The target is a probable dihydroxyacetone kinase regulator from Eubacteriales, or possibly one domain of it. Its site is largely helical, with M45 and Y48 lying between the positive R44 and R49, followed by a loop at Y51 and S52 and the negative E56 and E59.

Target sequence: MKRKNQSNILAREYITTALIKLANEKPLSSISISELTQKAGVSRMTYYRNYSSKEEILETYMNEIVAAYRVDLEKMGTPKTYGNYENILHCFRYFKKYQSFLNCIIKIGMGKLLLDALTSYLLETYHKDSTDTALYYSLQAYAGALFNIYMACTANGYKESIEELASIIQSPTLTSGADK

The binder, a 76-residue minibinder, meets this site with its first and third helices.

Starting design: MTEEQREFVNRMKDRLFKQVTALPLEGIEEDTEKILDELRKEVRAEPILTDEQKEKLISKLEQMAKNIVELKREQQ

The predicted pose of the binder on its target:
Amino acid sequence: MKRKNQSNILAREYITTALIKLANEKPLSSISISELTQKAGVSRMTYYRNYSSKEEILETYMNEIVAAYRVDLEKMGTPKTYGNYENILHCFRYFKKYQSFLNCIIKIGMGKLLLDALTSYLLETYHKDSTDTALYYSLQAYAGALFNIYMACTANGYKESIEELASIIQSPTLTSGADK
Amino acid sequence: MTEEQREFVNRMKDRLFKQVTALPLEGIEEDTEKILDELRKEVRAEPILTDEQKEKLISKLEQMAKNIVELKREQQ
Repeated sequence: MKRKNQSNILAREYITTALIKLANEKPLSSISISELTQKAGVSRMTYYRNYSSKEEILETYMNEIVAAYRVDLEKMGTPKTYGNYENILHCFRYFKKYQSFLNCIIKIGMGKLLLDALTSYLLETYHKDSTDTALYYSLQAYAGALFNIYMACTANGYKESIEELASIIQSPTLTSGADK
Repeated sequence: MTEEQREFVNRMKDRLFKQVTALPLEGIEEDTEKILDELRKEVRAEPILTDEQKEKLISKLEQMAKNIVELKREQQ
């Protein structure tokens, strides 16, 4: 019989939700395991069954968000290139749902989770089994650009629409070396 | 991480949890280390993980075991 621990899946969801709420209110370091588990409605033993640290909660959730994004892309058909407007727009629409979480990890100094997730996704999707060095560094640069554009958008209060950001990112100034 | 990699990680965590929580407190540190030795060997042999992923998982399992033992002692 294939076992799936459905109650443990729910426990992880409760812990993640509680941590995001608490971390939006105060520094991660000031959140005790007792406070976290009380807010989540789970035991401390349940927490330790699943996680080695509070940081691991956020890492795990980021990985889950990216895994679900891949499933969402399959519904559209996997893009052939990484920099076209429709793919960028889809990405921003998808991650807008997780804006509270992404803002949380940036605020607490864990923005590298987002950069690492973007980088891993791009390499796994477009550089799988590849030996193309130029493509490798292009994907690294693209991940950095996406990350920094998101950081800038966050800092200016989301004034630009996702359509506007997707157009900017897709533009020749970011995706092409078309010097005069 | 791939789904297959995540499933392996979760299996190692579940095994650690079940085995350490079942230990009596007498001699628990030595018995926990034996469990970790078995898990380290299995993790290091796993071809679907990179070397970096293997060592990261081992570090997490070690910390989790420490946390579980500490909590078991508190509840005594």

All structures and binding effects here are computed, and none has been measured. Mutations always refer to the binder, and each design is built from and compared with the best design so far.

True or false: with F17M+K72R, the binder is predicted to bind less well than the starting design.

Result: True, far less well. F17, on helix 1, rests against target M45 and R49, while K72 on helix 3 only grazes M45. The variant cannot be placed reliably. Trading a flat ring for flexible methionine may be the problem, though the mutations are not separated.

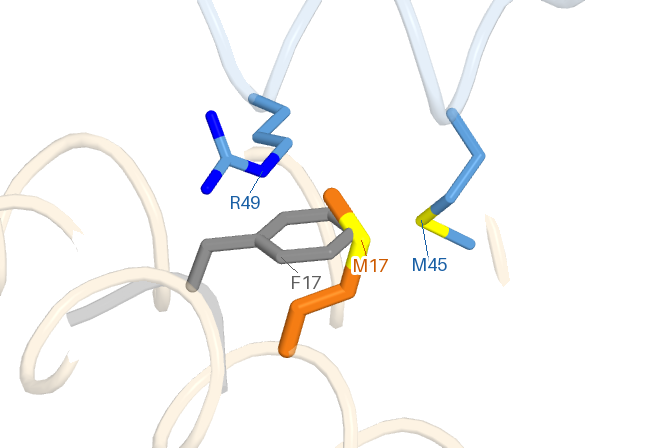
F17M beside target M45 and R49, with the old side chain gray, the new one orange and target residues blue. These views use one predicted model apiece and draw its polar contacts as dashes; a bond that most other predictions lack is treated as absent in the text.

Is the K13Q+K56Y variant predicted to bind more strongly?

Result: No, it appears much weaker. K13 forms a salt bridge with target E56 and a hydrogen bond to the target's N50 backbone, and K56 pairs with target E59. Q13 holds nothing, Y56 merely brushes those glutamates, and neighboring contacts loosen. This acidic patch probably favors positive charge.

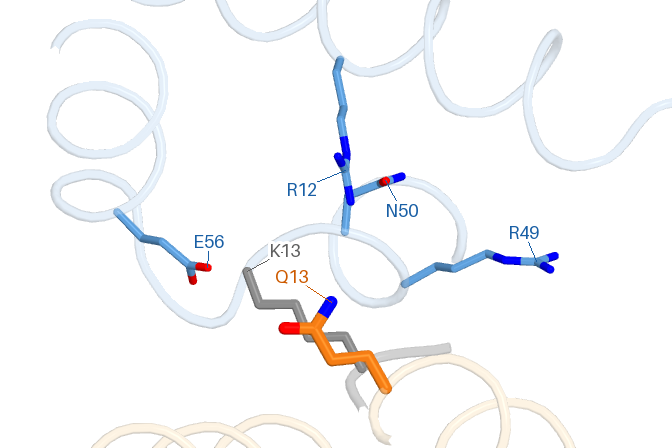
K13Q with target R12, R49, N50 and E56.

Would F17Y+M64L make the binder better?

Result: Probably not; it looks far worse in the model. Y17 still lies against target M45 and R49. On helix 3, L64 keeps methionine's contacts with target Y51 and S52 but loses R49. The contacts change too little to explain such a drop.

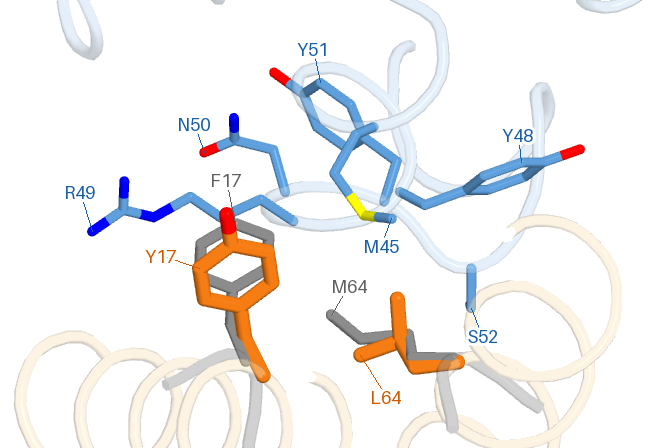
M64L and F17Y with target M45 and Y48 through S52.

Briefly: D14H+E74K and predicted binding?

Result: Severely impaired, with no dependable binding arrangement. Originally D14 pairs with target R49, and E74 with target R44. The mutations remove that negative charge and put a lysine where R44 could repel it, which may matter more than the lost salt bridges alone.

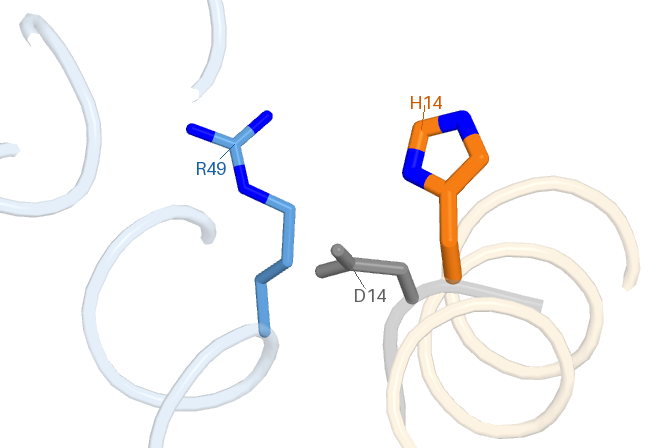
D14H next to target R49.

Following I68Q+E74Q, how does predicted binding compare with the best design so far?

Result: It is far worse, and the model finds no convincing complex. I68 normally touches target M45, a nonpolar partner that plausibly suits glutamine poorly. Q74 also gives up the charge that pairs with target R44.

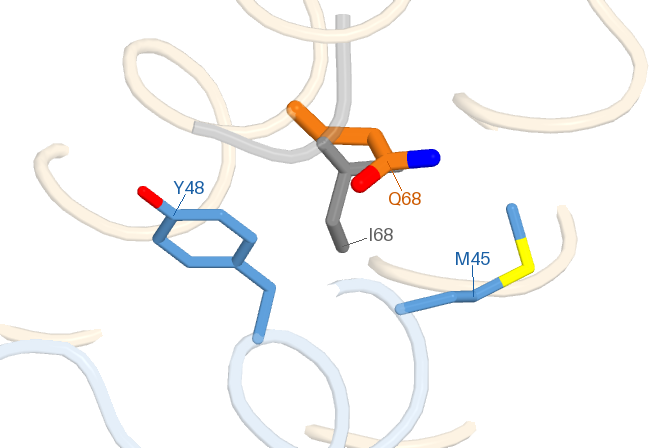
I68Q near target M45 and Y48.

True or false: M64H+I68V lowers predicted binding.

Result: True, by a wide margin. H64 hydrogen bonds to the target's Y48 backbone and still touches S52, but loses R49 and Y51. The shorter V68 no longer reaches target M45, and binder K60 loses its salt bridge with target E56. The new hydrogen bond seems a poor trade for the lost packing.

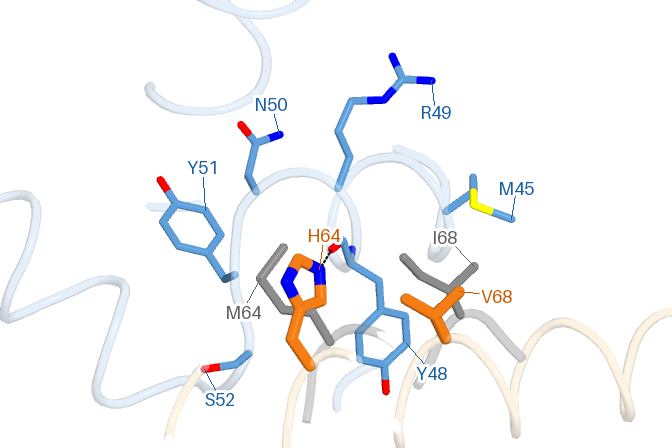
M64H and I68V with target M45 and Y48 through S52.

Is F17L+L71E predicted to tighten binding?

Result: No, it appears to weaken it greatly. L71 sits against target R44, M45 and Y48. E71 makes a salt bridge with R44 and a hydrogen bond to Y48, but the binder shifts. L17 moves from target R49 toward R44 and Y48, and binder K13 lets go of target N50 and E56. Attractive local contacts can accompany a poorer overall fit.

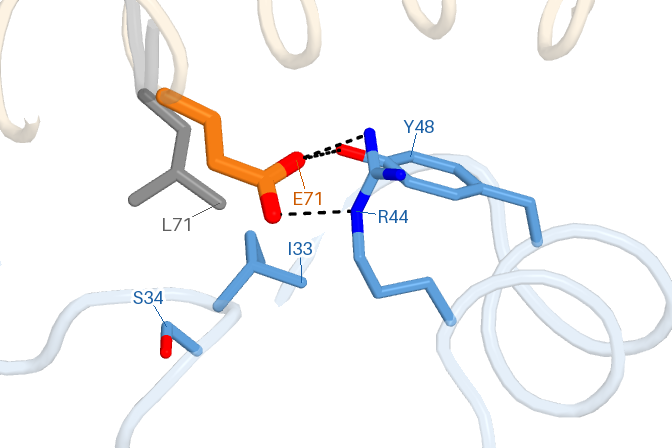
L71E with target I33, S34, R44 and Y48, the old binder laid onto the new pose.

Would K56L+L71K improve the binder?

Result: Probably not; predicted binding is far worse, with no trustworthy placement. L56 cannot replace lysine's salt bridge to target E59. K71 brings positive charge to a nonpolar contact beside target R44, a likely mismatch.

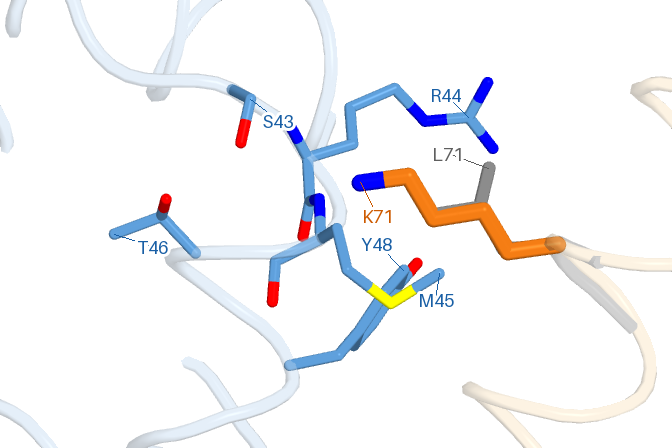
L71K with target S43 through T46 and Y48, the variant laid onto the earlier design's pose.

Briefly: what do D14E+L71Y do to predicted binding?

Result: They improve it, and both are carried forward. E14 keeps the salt bridge to target R49, and Y71 keeps leucine's partners, target R44, M45 and Y48. A longer acid may reach more comfortably, or a broad ring may cover more surface, but neither mutation can be credited alone.

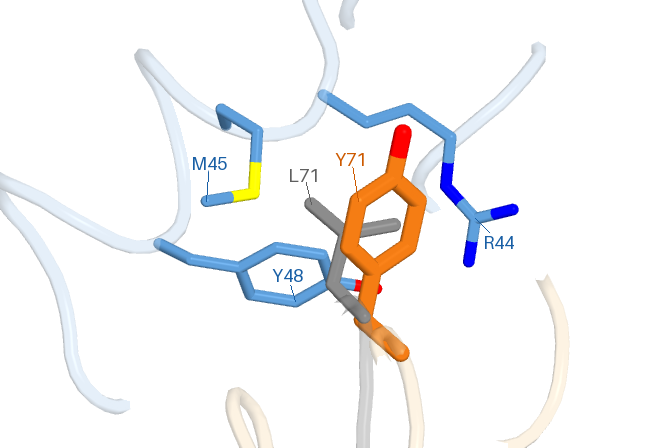
L71Y against target R44, M45 and Y48.

Following K60R+N67H, how does the binder compare with the best design so far?

Result: It is predicted to bind comparably, so neither mutation is kept. R60 switches its salt bridge from target E56 to E59. H67 stays against target Y48 but loses asparagine's hydrogen bond to the target's S52 backbone. Either positive side chain seems acceptable at 60.

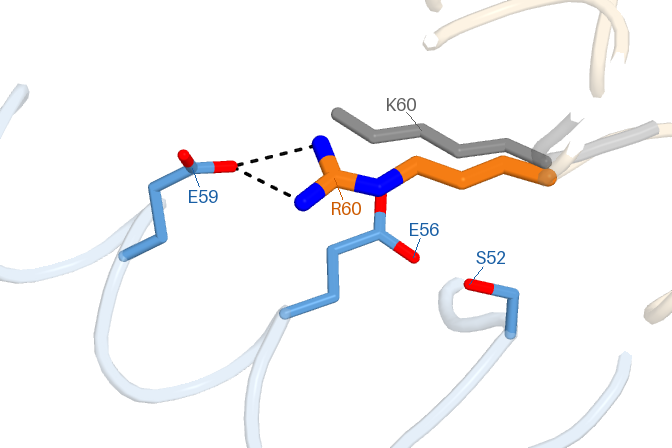
K60R with target S52, E56 and E59.

True or false: K56H+E74D weakens predicted binding.

Result: False; it is about the same, and the best design stands. K56 now only skims target E59, whereas H56 hydrogen bonds to it. The shorter D74 loses the salt bridge to target R44. The effects may cancel, or both may be minor.

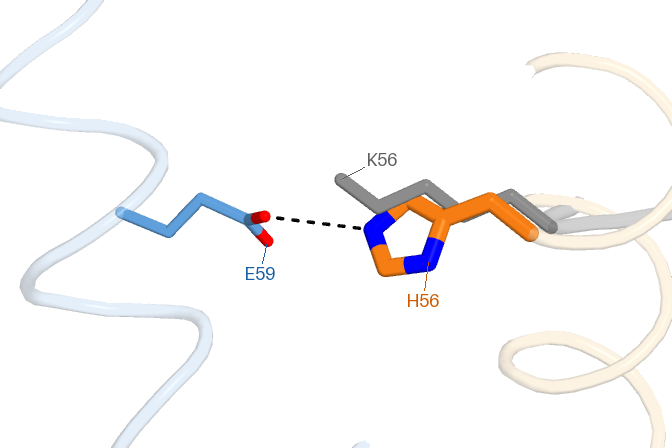
K56H beside target E59.

Is the K18E+E74L variant expected to bind more strongly?

Result: No, it appears comparable and is set aside. K18, on helix 1, has no lasting partner, while E18 pairs with target K4. L74 drops the link to target R44, again suggesting that this salt bridge is not essential.

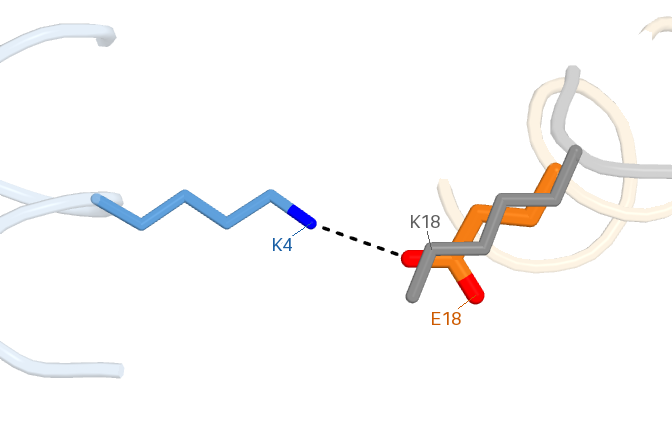
K18E beside target K4.

Would R6L+N10Y make the binder better?

Result: Probably, yes; predicted binding improves, and both join D14E+L71Y. Neither R6 nor N10, early in helix 1, engages the target consistently. L6 now lies against target N63 and E64, while Y10 touches target R12 and T60 and hydrogen bonds to E64. Binder M1 also reaches target N63. The wider interface probably explains the gain, despite binder K60 losing its salt bridge to target E56.

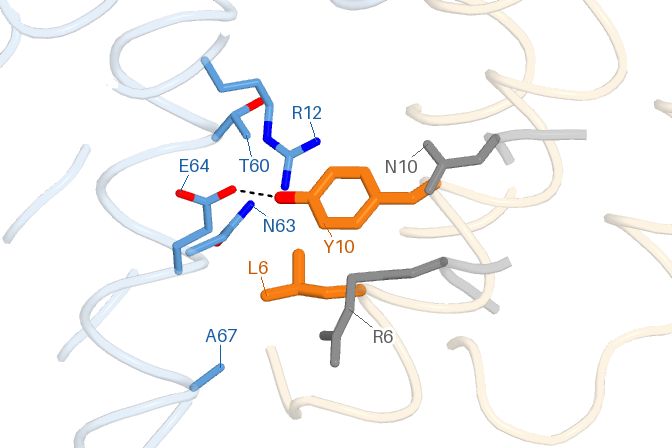
N10Y and R6L with target R12, T60, N63, E64 and A67.

Briefly: E14A+K18E and predicted binding?

Result: No real effect, so neither is adopted. A14 loses the salt bridge to target R49, and this time E18 finds no stable partner. Binder K60 regains its pairing with target E56. The acid at 14 looks dispensable in this design.

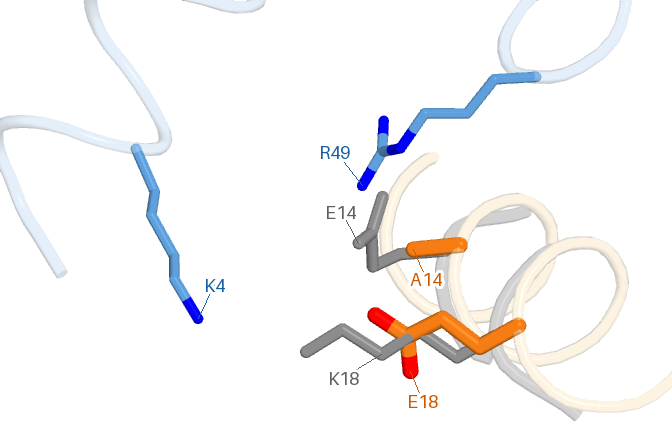
E14A and K18E with target K4 and R49.

Following K13F+K60E, how does predicted binding compare with the best design so far?

Result: It is far worse, with no credible docking. F13 cannot reproduce lysine's bonds to target N50 and E56. K60 pairs with target E59, so E60 puts negative charge against an acidic patch, where repulsion is likely.

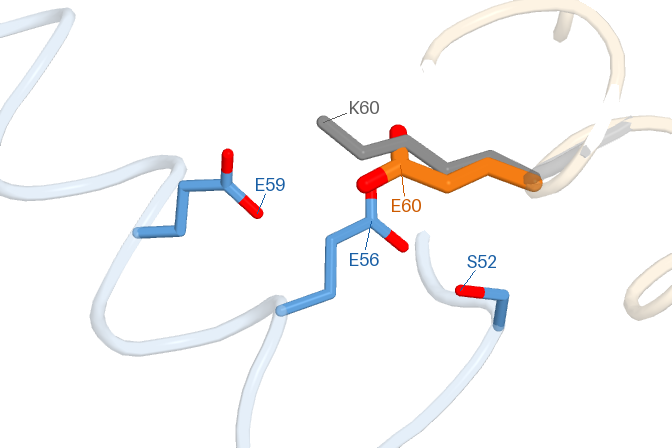
K60E with target S52, E56 and E59, the variant laid onto the earlier design's pose.

True or false: with E3R+Q53E, predicted binding falls.

Result: False; it holds level, and the mutations are not retained. E3 only brushes target A67 and V71, while R3 forms a salt bridge with target E64. Q53 grazes target E124, so E53 brings like charges together. A gain and a penalty may offset each other.

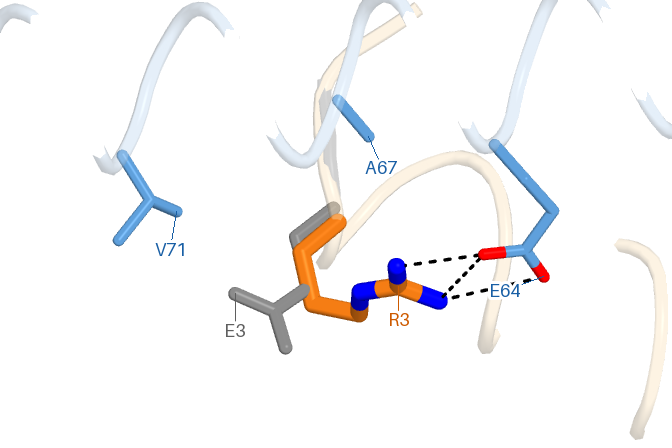
E3R with target E64, A67 and V71.

Is F17L+Y71F predicted to bind more strongly?

Result: No, it appears far weaker, and its position on the target is uncertain. L17 removes the ring against target M45 and R49, and F71 removes a hydroxyl near target R44 and Y48. Since the original leucine at 71 also lacks a hydroxyl, position 17 is the likelier cause, though this is unproven.

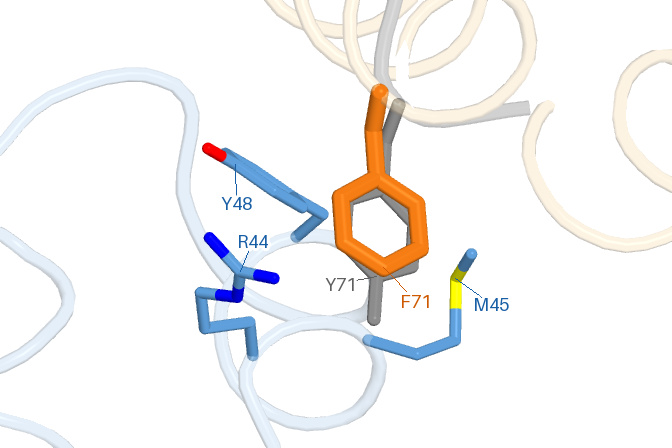
Y71F with target R44, M45 and Y48.

Would K13Y+K18Y improve the binder?

Result: Probably not; the prediction is far worse. Y13 touches target N50 and hydrogen bonds to E56, but gives up lysine's salt bridge and backbone hydrogen bond. Y18 newly touches and hydrogen bonds to target R49. These additions apparently cannot make up for losing K13.

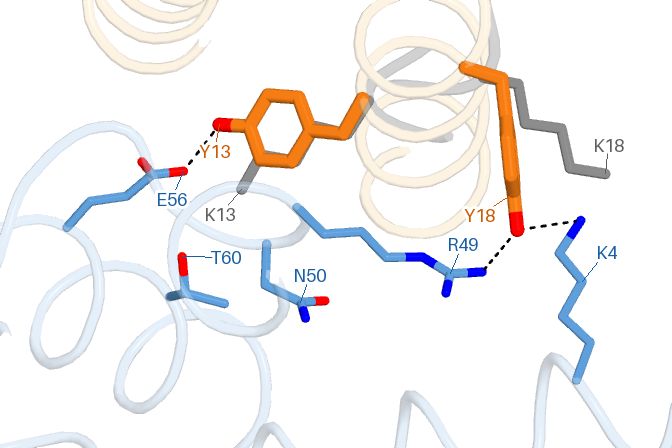
K13Y and K18Y with target K4, R49, N50, E56 and T60.

The best design overall carries R6L+N10Y+D14E+L71Y. It is predicted to bind far better than the starting design, with a confidently modelled interface.

Final design: MTEEQLEFVYRMKERLFKQVTALPLEGIEEDTEKILDELRKEVRAEPILTDEQKEKLISKLEQMAKNIVEYKREQQ

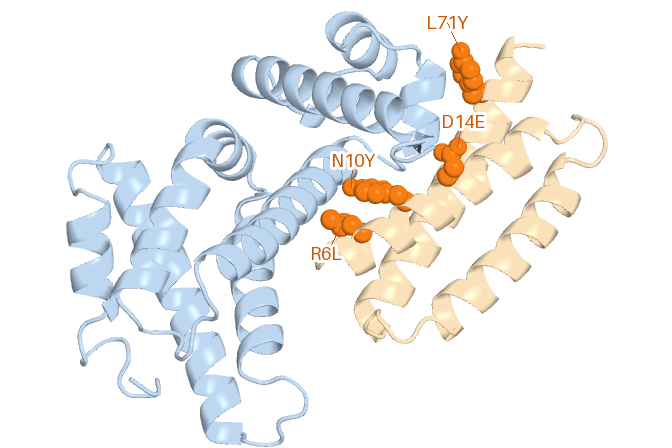
The final complex, with the target pale blue, the binder pale orange and side chains that differ from the start as orange spheres.

The predictions favor a binder with bulky, largely nonpolar side chains at the center: F17 against target M45 and R49, M64 along target N50 to S52, and Y71 against target R44, M45 and Y48, with I68 left in place. They also favor extending helix 1's reach, with L6 and Y10 covering target R12, T60, N63 and E64.

Toward target E56 and E59, they favor lysine at binder position 13 and lysine or arginine at 60. The acids at binder positions 14 and 74 suit the target's arginines but appear optional.

Every design that replaces F17, K13, M64 or I68 is predicted to bind far worse, as are those with a charge at 71, lysine at 74 or glutamate at 60. Because mutations always come in pairs, the blame on any single one is an inference. Still, the predictions favor avoiding like charges across the main site and preserving central packing over adding a salt bridge or hydrogen bond.